Engineer: A leucine in a loop of our target, the nuclease-like protein from Helicobacter pullorum, lies among the residues that the starting nanobody covers.

The target sequence is: MQRRIAVLHKEAIKRLEISSIIAIFAFIGYFFGDRITFLDKKMTAEVIKVYDGDTMTLQNGEDKLRVRFFGIDAPELKQEYGKESREHLLKMCPLGSKAELSIKETDKYNRLVAIINCNGYNLNKEQVAKGYAWAYTDYSFAYYTNQFNAKMKKLGLWEQDNPIEPKEWRRLQKK

The starting nanobody is: EVQLVESGGGVVQPGGSLRLSCVASRISSDYYARAWYRQTPGNQRDWLATIMEGDYTSYADSVKGRFTVSRDNAKNTVYLQMNSLRPEDTALYYCRDFDDDYWGQGTLVTVSS

Predicted starting complex, target first:
């Protein structure tokens, strides 16, 4: 009886320790994923297309890499501020620039979800901080403070009274 | 594949102007972006100007206000209008296509007294 109780206690303690470790990693990943990049796969590649304010194609040799910006959601190109959002990226990182990717994952559309550094800018952060993209808080809290500050200062897209989030805008286009 | 041919290079005095042309020899309909670069001996190619779909243009700080990129879609040609030329602008000038990552052979511009 006492040996069986001790085994069950040890197993329960082990499960609590594993659950705590998992929760710590989930917390760190959600809140600090933009700042903790030492575990990310890194590569340098050349920017060859910028589709909108959070999507581009890069090239590494003959390999073309589809990239989605980690933790942000920019206006679609046809949406209000969509052109301006893309132009803000192109100003910081013109076509032909060499950029460093810190790759977080590959999504279901086979895009690299990454943090992009180009010409001394963290592009993900700058898009939100200057009001050219939303912080994508469904996915990560990483840029929430940058969005709050841009909103308070009425920067970029925040100069509009009621800017429509890209998720909602896409829903409205389905007709 | 797209092949690019640059032309319009030559010798010009300081303060002068030249217009470079970049013609695609094998026509594909629309292209995403074309750019101009230049190269001096012993150095890497320097980006100068880009023209993209929707006629979005961008320029390096060193040529902003002096150089203008434009295009004529009917001729599948991209132009670089170079004004107020300086001896430092002496270089081999290249055109680049971003869809296929092609470069032309270059056209030489010499700015000399």
């Amino acid at each position: 009886m006492q040996r069986r109780i001790a085994v069950l206690h040890k197993e329960a303690i082990k499960r609590l320790e594993i659950s705590s470790i998992i929760a710590i990693f989930a917390f760190i990943g959600y809140f600090f994923g933009d700042r903790i990049t030492f575990l990310d796969k890194k590569m340098t590649a050349e920017v060859i297309k910028v589709y909108d304010g959070d999507t581009m194609t890069l090239q590494n040799g003959e390999d073309k890499l589809r990239v989605r910006f980690f933790g942000i959601d920019a206006p679609e190109l046809k949406q209000e501020y969509g052109k301006e959002s893309r132009e803000h990226l192109l100003k910081m990182c013109p076509l032909g620039s060499k950029a460093e990717l810190s790759i977080k994952e590959t999504d279901k559309y086979n895009r690299l979800v990454a943090i992009i550094n180009c010409n001394g800018y963290n592009l993900n952060k700058e898009q939100v901080a200057k009001g050219y993209a939303w912080a994508y808080t469904d996915y990560s809290f990483a840029y929430y403070t940058n969005q709050f500050n841009a909103k308070m200062k009425k920067l970029g897209l925040w100069e509009q009274d009621n800017p429509i989030e890209p998720k909602e805008w896409r829903r409205l286009q389905k007709k | 594949e797209v092949q690019l041919v640059e032309s319009g290079g030559g010798v010009v005095q300081p303060g002068g102007s030249l217009r470079l042309s970049c013609v695609a020899s094998r026509i594909s309909s629309d292209y995403y972006a074309r750019a101009w670069y230049r190269q001096t001996p012993g150095n890497q190619r320097d980006w100068l100007a880009t023209i993209m779909e929707g006629d979005y243009t961008s320029y390096a700080d060193s040529v902003k206000g002096r150089f203008t990129v434009s295009r004529d879609n009917a001729k599948n040609t991209v132009y670089l209008q170079m004004n107020s030329l300086r001896p430092e602008d002496t270089a081999l000038y290249y055109c680049r296509d971003f869809d296929d990552d092609y470069w032309g052979q270059g056209t030489l511009v010499t700015v000399s007294s």

How do they meet?

Analyst: All structures and outcomes here are computed predictions, and none is an experimental measurement. Numbering runs sequentially along each chain, without an antibody scheme. That leucine is target Leu95, surrounded by binder Tyr32, Met52 and Phe98, while binder Trp47 rests against neighbouring Pro94. Binder Glu53, Arg96 and Asp99 form salt bridges with target Arg86, Glu46 and Lys49, respectively.

Engineer: The first trial changes binder Met52 to Gln, in CDR2. What happens?

Analyst: The mutation is predicted to be neutral. Methionine lies against target Leu90 and Leu95, whereas glutamine meets Pro94 and hydrogen bonds to the Leu95 backbone. The pose shifts, so binder Tyr37 reaches target Glu46 and binder Trp47 reaches Gly96, but binder Tyr32 loses Lys49, Val50 and Leu95. Gains and losses may cancel. The starting design remains the current lead.

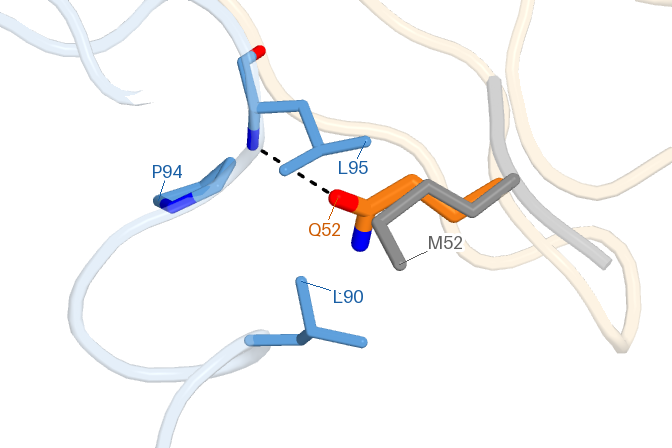
Met52 to Gln near target Leu90, Pro94 and Leu95, with the old binder laid onto the new pose, the old side chain gray, the new one orange and target residues blue. Each close-up shows one of several predicted models, with close polar atoms joined by dashes; the text follows the consensus of the predictions, so the two can differ.

Engineer: What about Phe98 to Ile, in the binder's CDR3?

Analyst: Predicted affinity decreases sharply. The phenylalanine ring covers target Ile48, Leu95 and Gly96, and with isoleucine the binder cannot be placed reliably. Both side chains are hydrophobic, so the ring's breadth and flatness probably matter.

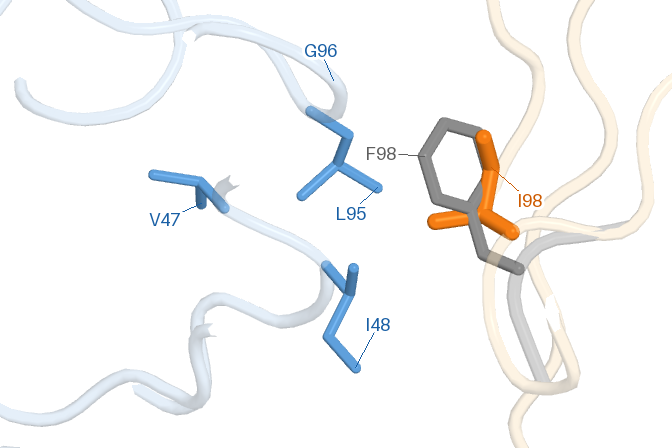
Phe98 to Ile, laid onto the earlier pose, with target Val47, Ile48, Leu95 and Gly96.

Engineer: Suppose Met52 to His accompanies Phe98 to Ile.

Analyst: That pair comes out far behind in the prediction. Both original side chains touch target Leu95, and no dependable pose emerges once they are replaced. The isoleucine alone is already heavily penalized, so histidine's own effect is unclear.

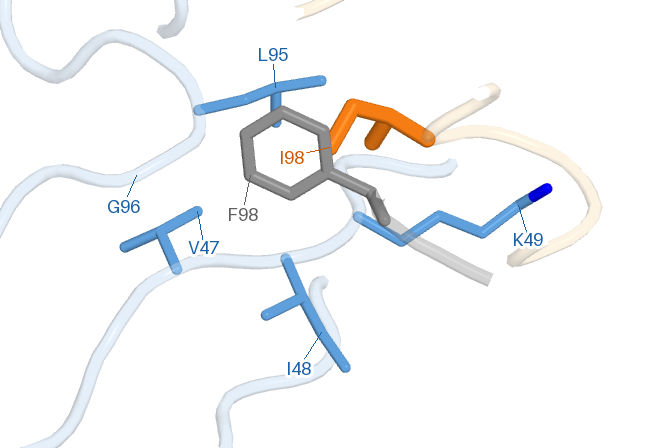
Phe98 to Ile with target Val47, Ile48, Lys49, Leu95 and Gly96.

Engineer: How does Ser58 to Gly, in CDR2, fare?

Analyst: The modelled interaction gets stronger, and this variant becomes the current lead. Serine has no consistent contact with the target, and glycine only grazes Pro94. Elsewhere, binder Tyr37 settles against target Glu46 with a hydrogen bond, and binder Trp47 bonds to the Leu95 backbone. Binder Tyr32 gives up target Lys49 and the Val50 backbone. Removing the side chain may let the nanobody's framework sit closer to the target loop.

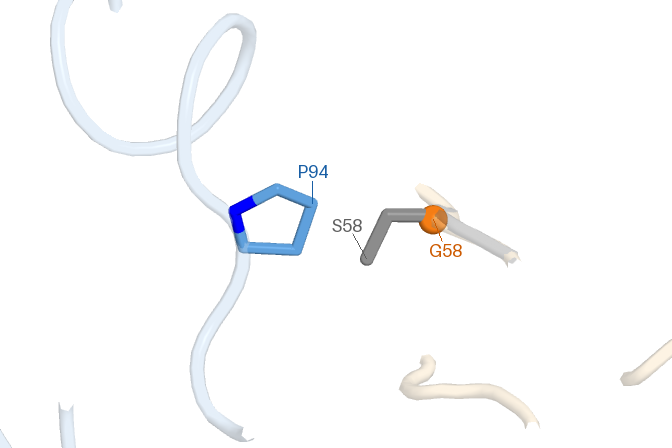
Ser58 to Gly beside target Pro94, with the old binder laid onto the new pose.

Engineer: With Gly58 carried forward, what does Thr50 to Met do in CDR2?

Analyst: It is predicted to be severely damaging. In the current lead, threonine touches target Leu95 and hydrogen bonds to its backbone. With methionine, the binder's placement becomes uncertain. The new side chain lacks a hydroxyl and is longer, so it plausibly both loses the bond and crowds the loop.

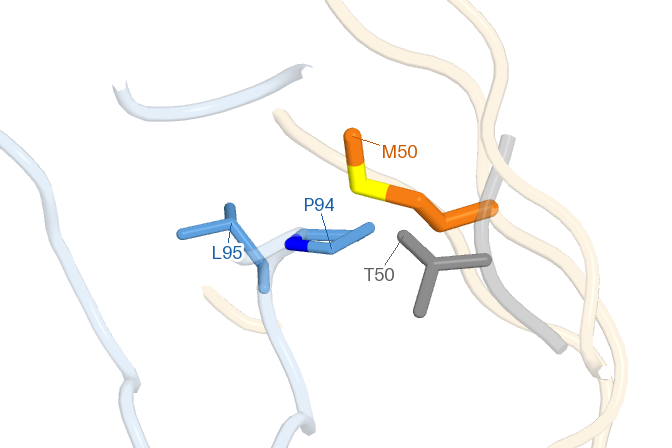
Thr50 to Met with target Pro94 and Leu95.

Engineer: Take Ala33 to Thr in CDR1, together with Phe98 to Tyr.

Analyst: The modelled interaction gets much weaker. Binder Ala33 just brushes target Leu95, which the Phe98 ring also contacts, and the variant has no trustworthy pose. Each mutation adds bulk and a hydroxyl near a nonpolar surface, where burying an unpaired polar group could be costly. Either or both may be responsible.

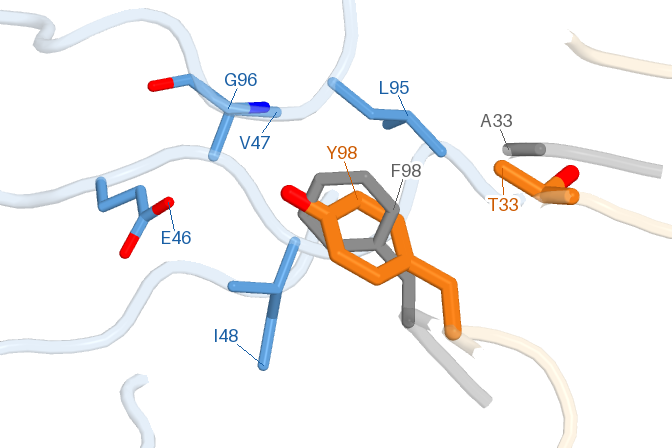
Ala33 to Thr and Phe98 to Tyr with target Glu46, Val47, Ile48, Leu95 and Gly96.

Engineer: And Phe98 to Val by itself?

Analyst: Valine is predicted to be highly deleterious. No convincing arrangement of the complex remains. Such a short, branched side chain probably cannot stretch from target Ile48, on a strand, to Leu95, in the loop, as the ring does.

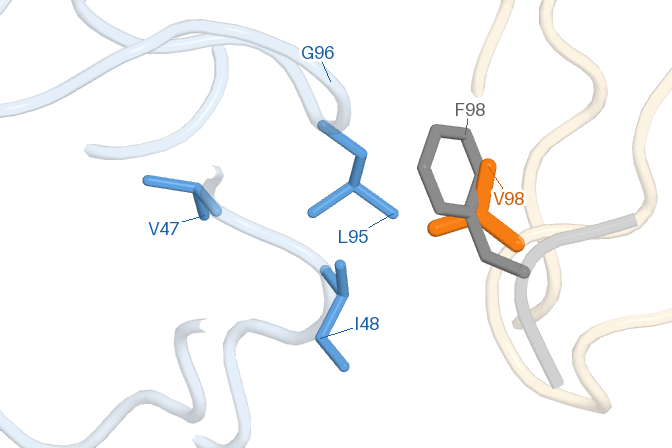
Phe98 to Val with target Val47, Ile48, Leu95 and Gly96.

Engineer: What is the result for Phe98 to Asn?

Analyst: It brings a large decrease in predicted affinity, and the pose is again unresolved. A small polar amide seems a poor substitute for a ring that shields target Ile48 and Leu95 from water.

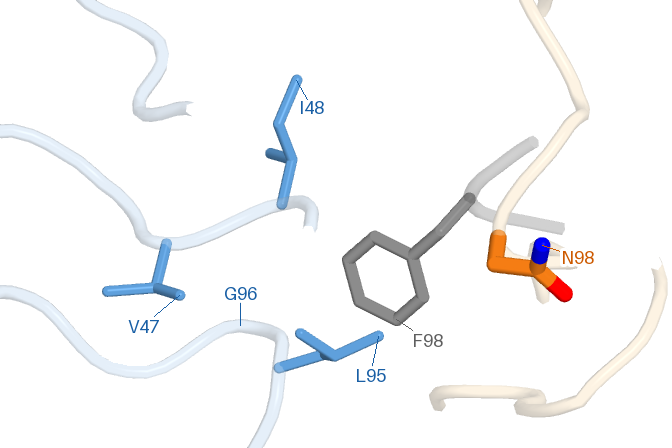
Phe98 to Asn, laid onto the earlier pose, with target Val47, Ile48, Leu95 and Gly96.

Engineer: How does Thr50 to Arg compare with the current lead?

Analyst: It comes out far behind in the prediction. The binder adopts a different pose, in which arginine forms a salt bridge with target Glu46, hydrogen bonds to Gln59 and lies along Ile48. Threonine's hold on Leu95 is gone. The new contacts look attractive individually, but apparently do not make up for leaving the earlier arrangement.

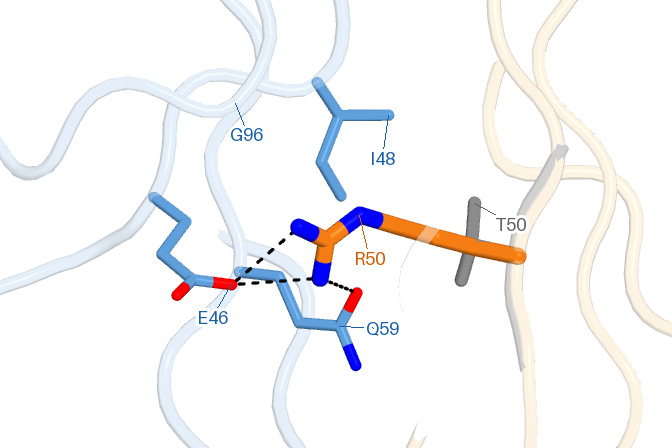
Thr50 to Arg with target Glu46, Ile48, Gln59 and Gly96, the old binder laid onto the new pose.

Engineer: What follows from Gly58 to Arg?

Analyst: That is predicted to be very damaging. Glycine sits just within reach of target Pro94, and arginine leaves the binder without a reliable placement. Since glycine also outperforms serine, the likely explanation is that there is little room beside the proline.

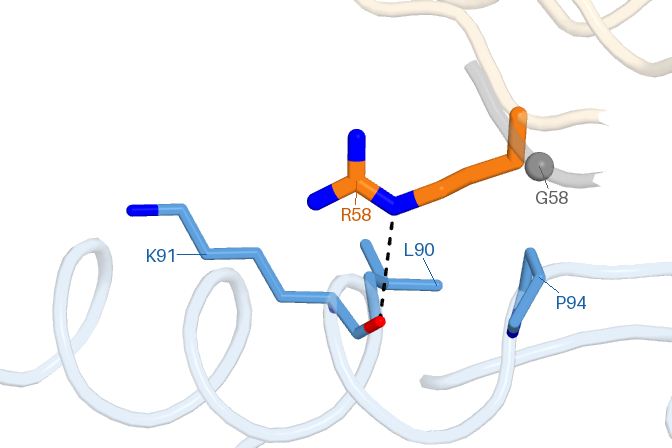
Gly58 to Arg with target Leu90, Lys91 and Pro94.

Engineer: Consider Ala33 to Phe in CDR1 with Asp99 to Tyr in CDR3.

Analyst: Predicted affinity decreases steeply. In the current lead, Ala33 only skims target Leu95, and Asp99 no longer has a steady partner. The variant yields no credible pose. A ring replacing alanine's methyl group might crowd Leu95, but this trial cannot separate that from the tyrosine's effect.

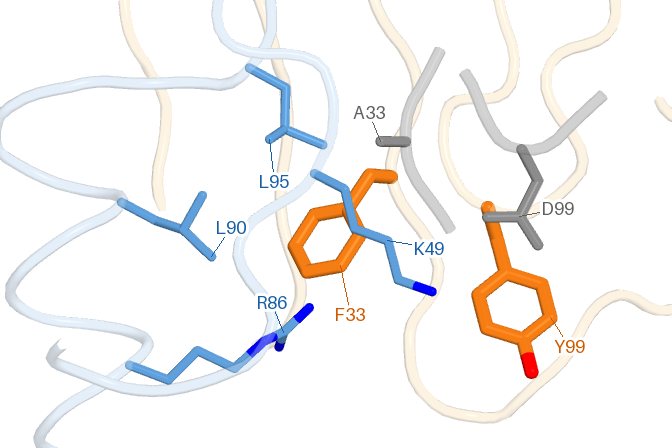
Ala33 to Phe and Asp99 to Tyr with target Lys49, Arg86, Leu90 and Leu95.

Engineer: How does Phe98 to Ile behave now that Gly58 is present?

Analyst: It is predicted to be strongly deleterious here too. This time there is a pose to inspect: isoleucine still reaches target Ile48 and Leu95, but misses Gly96. That supports the idea that this patch calls for the ring's full coverage.

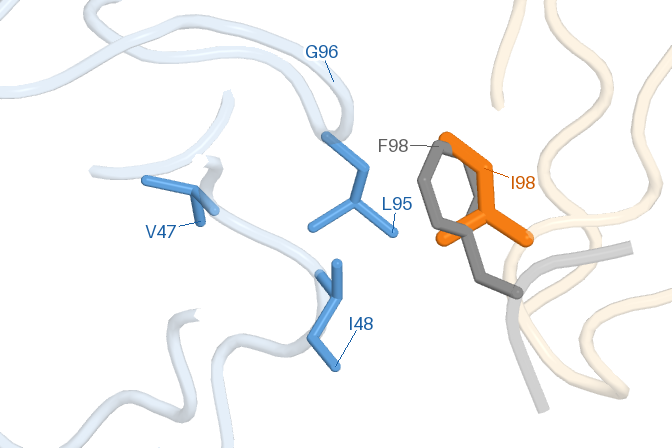
Phe98 to Ile with target Val47, Ile48, Leu95 and Gly96.

Engineer: What about Met52 to Gln combined with Tyr56 to Leu, both in CDR2?

Analyst: The combination is predicted to be advantageous, and both mutations join Gly58 in the current lead. Glutamine keeps the contacts that methionine has here with target Leu90 and Pro94, and trades nonpolar contact with Leu95 for a hydrogen bond to its backbone. On the target helix, tyrosine touches Glu87 and Lys91, while leucine meets Leu90 and Lys91, possibly a better hydrophobic match. Binder Glu53 also regains its salt bridge with target Arg86. Glutamine alone is neutral in the starting design, but neither mutation is isolated alongside Gly58, so the credit belongs to the pair.

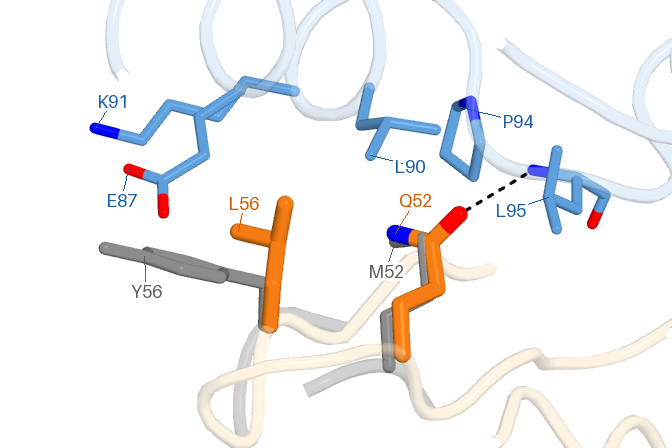
Met52 to Gln and Tyr56 to Leu with target Glu87, Leu90, Lys91, Pro94 and Leu95.

Engineer: From that design, what does Asp100 to Glu do in CDR3?

Analyst: The modelled interaction is essentially unchanged, so the current lead stays. Neither side chain engages the target consistently, and the charge is the same.

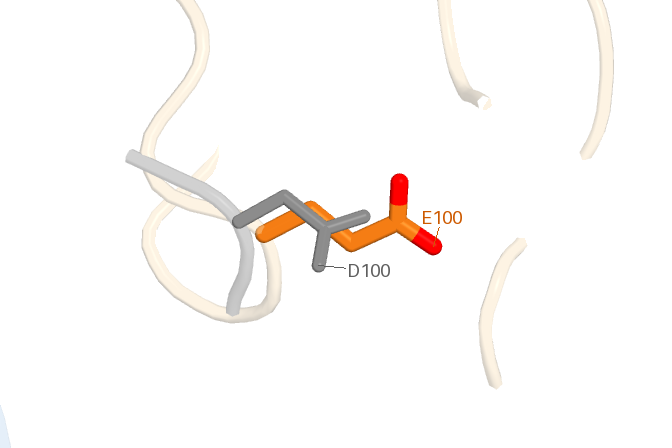
Asp100 to Glu, with no target residue close enough to be drawn.

Engineer: And Thr57 to Ile in CDR2, along with Asp100 to Glu?

Analyst: These are predicted to be tolerated, with no clear gain, and are not kept. Neither position makes a lasting target contact before or after. Although binder residue 57 lies between positions that reach the target, its side chain probably points elsewhere.

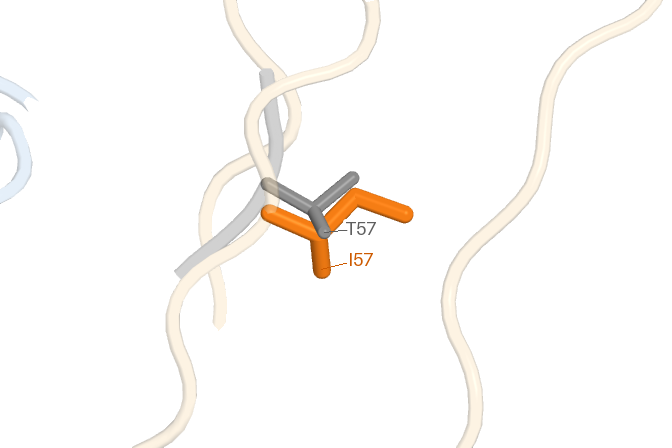
Thr57 to Ile, with no target residue near enough to show.

Engineer: How does Tyr31 to Phe, in CDR1, turn out?

Analyst: It comes out about level in the prediction, and the current lead is retained. Neither ring holds onto the target. Binder Tyr32 picks up contact with target Leu95 while binder Phe98 loses Gly96, changes that may offset each other.

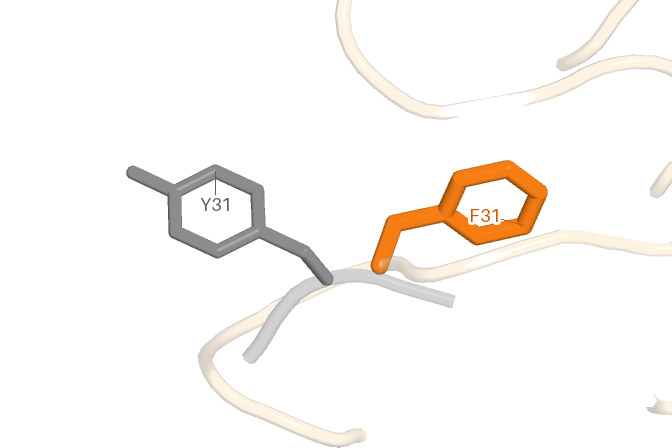
Tyr31 to Phe, with no target residue within drawing distance.

Engineer: Which design is best overall?

Analyst: The one carrying Met52 to Gln, Tyr56 to Leu and Ser58 to Gly. It comes out far ahead of the start in the prediction, with a confidently modelled interface.

Its sequence is: EVQLVESGGGVVQPGGSLRLSCVASRISSDYYARAWYRQTPGNQRDWLATIQEGDLTGYADSVKGRFTVSRDNAKNTVYLQMNSLRPEDTALYYCRDFDDDYWGQGTLVTVSS

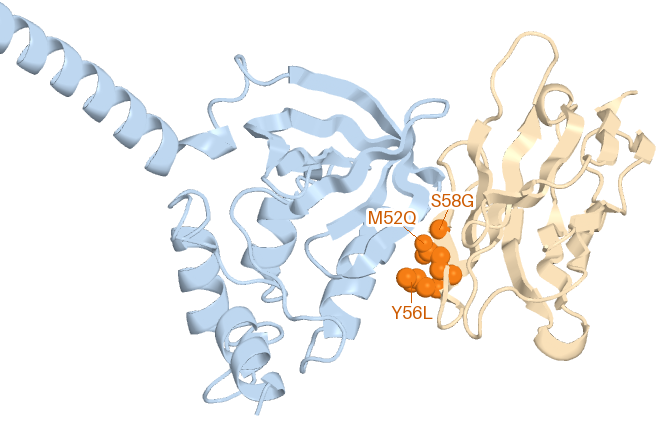
The whole final complex, with the target pale blue, the binder pale orange and the side chains that differ from the start as orange spheres.

Engineer: What does this target want from a binder?

Analyst: The predictions favor enclosing target Leu95 while hydrogen bonding to its backbone. Binder Trp47, Thr50 and Gln52 supply those bonds, and the flat, nonpolar Phe98 spans target Ile48, Leu95 and Gly96. They also favor glycine at binder position 58, beside target Pro94, and, in combination with Gln52, an aliphatic Leu56 against target Leu90 and Lys91.

Polar partners surround this core in the model, though no trial mutates them. Binder Tyr37 and Arg96 engage target Glu46, with Arg96 also reaching Gln59, and the binder's acidic Glu53 and Asp101 pair with target Arg86 and Lys64.

Binder positions 31, 57 and 100 accept the mutations tried without benefit. The predictions argue against long side chains at 50 or 58 and against smaller replacements for Phe98. Enlarging Ala33, or placing tyrosine at 98 or 99, also looks risky, although that evidence comes only from paired mutations.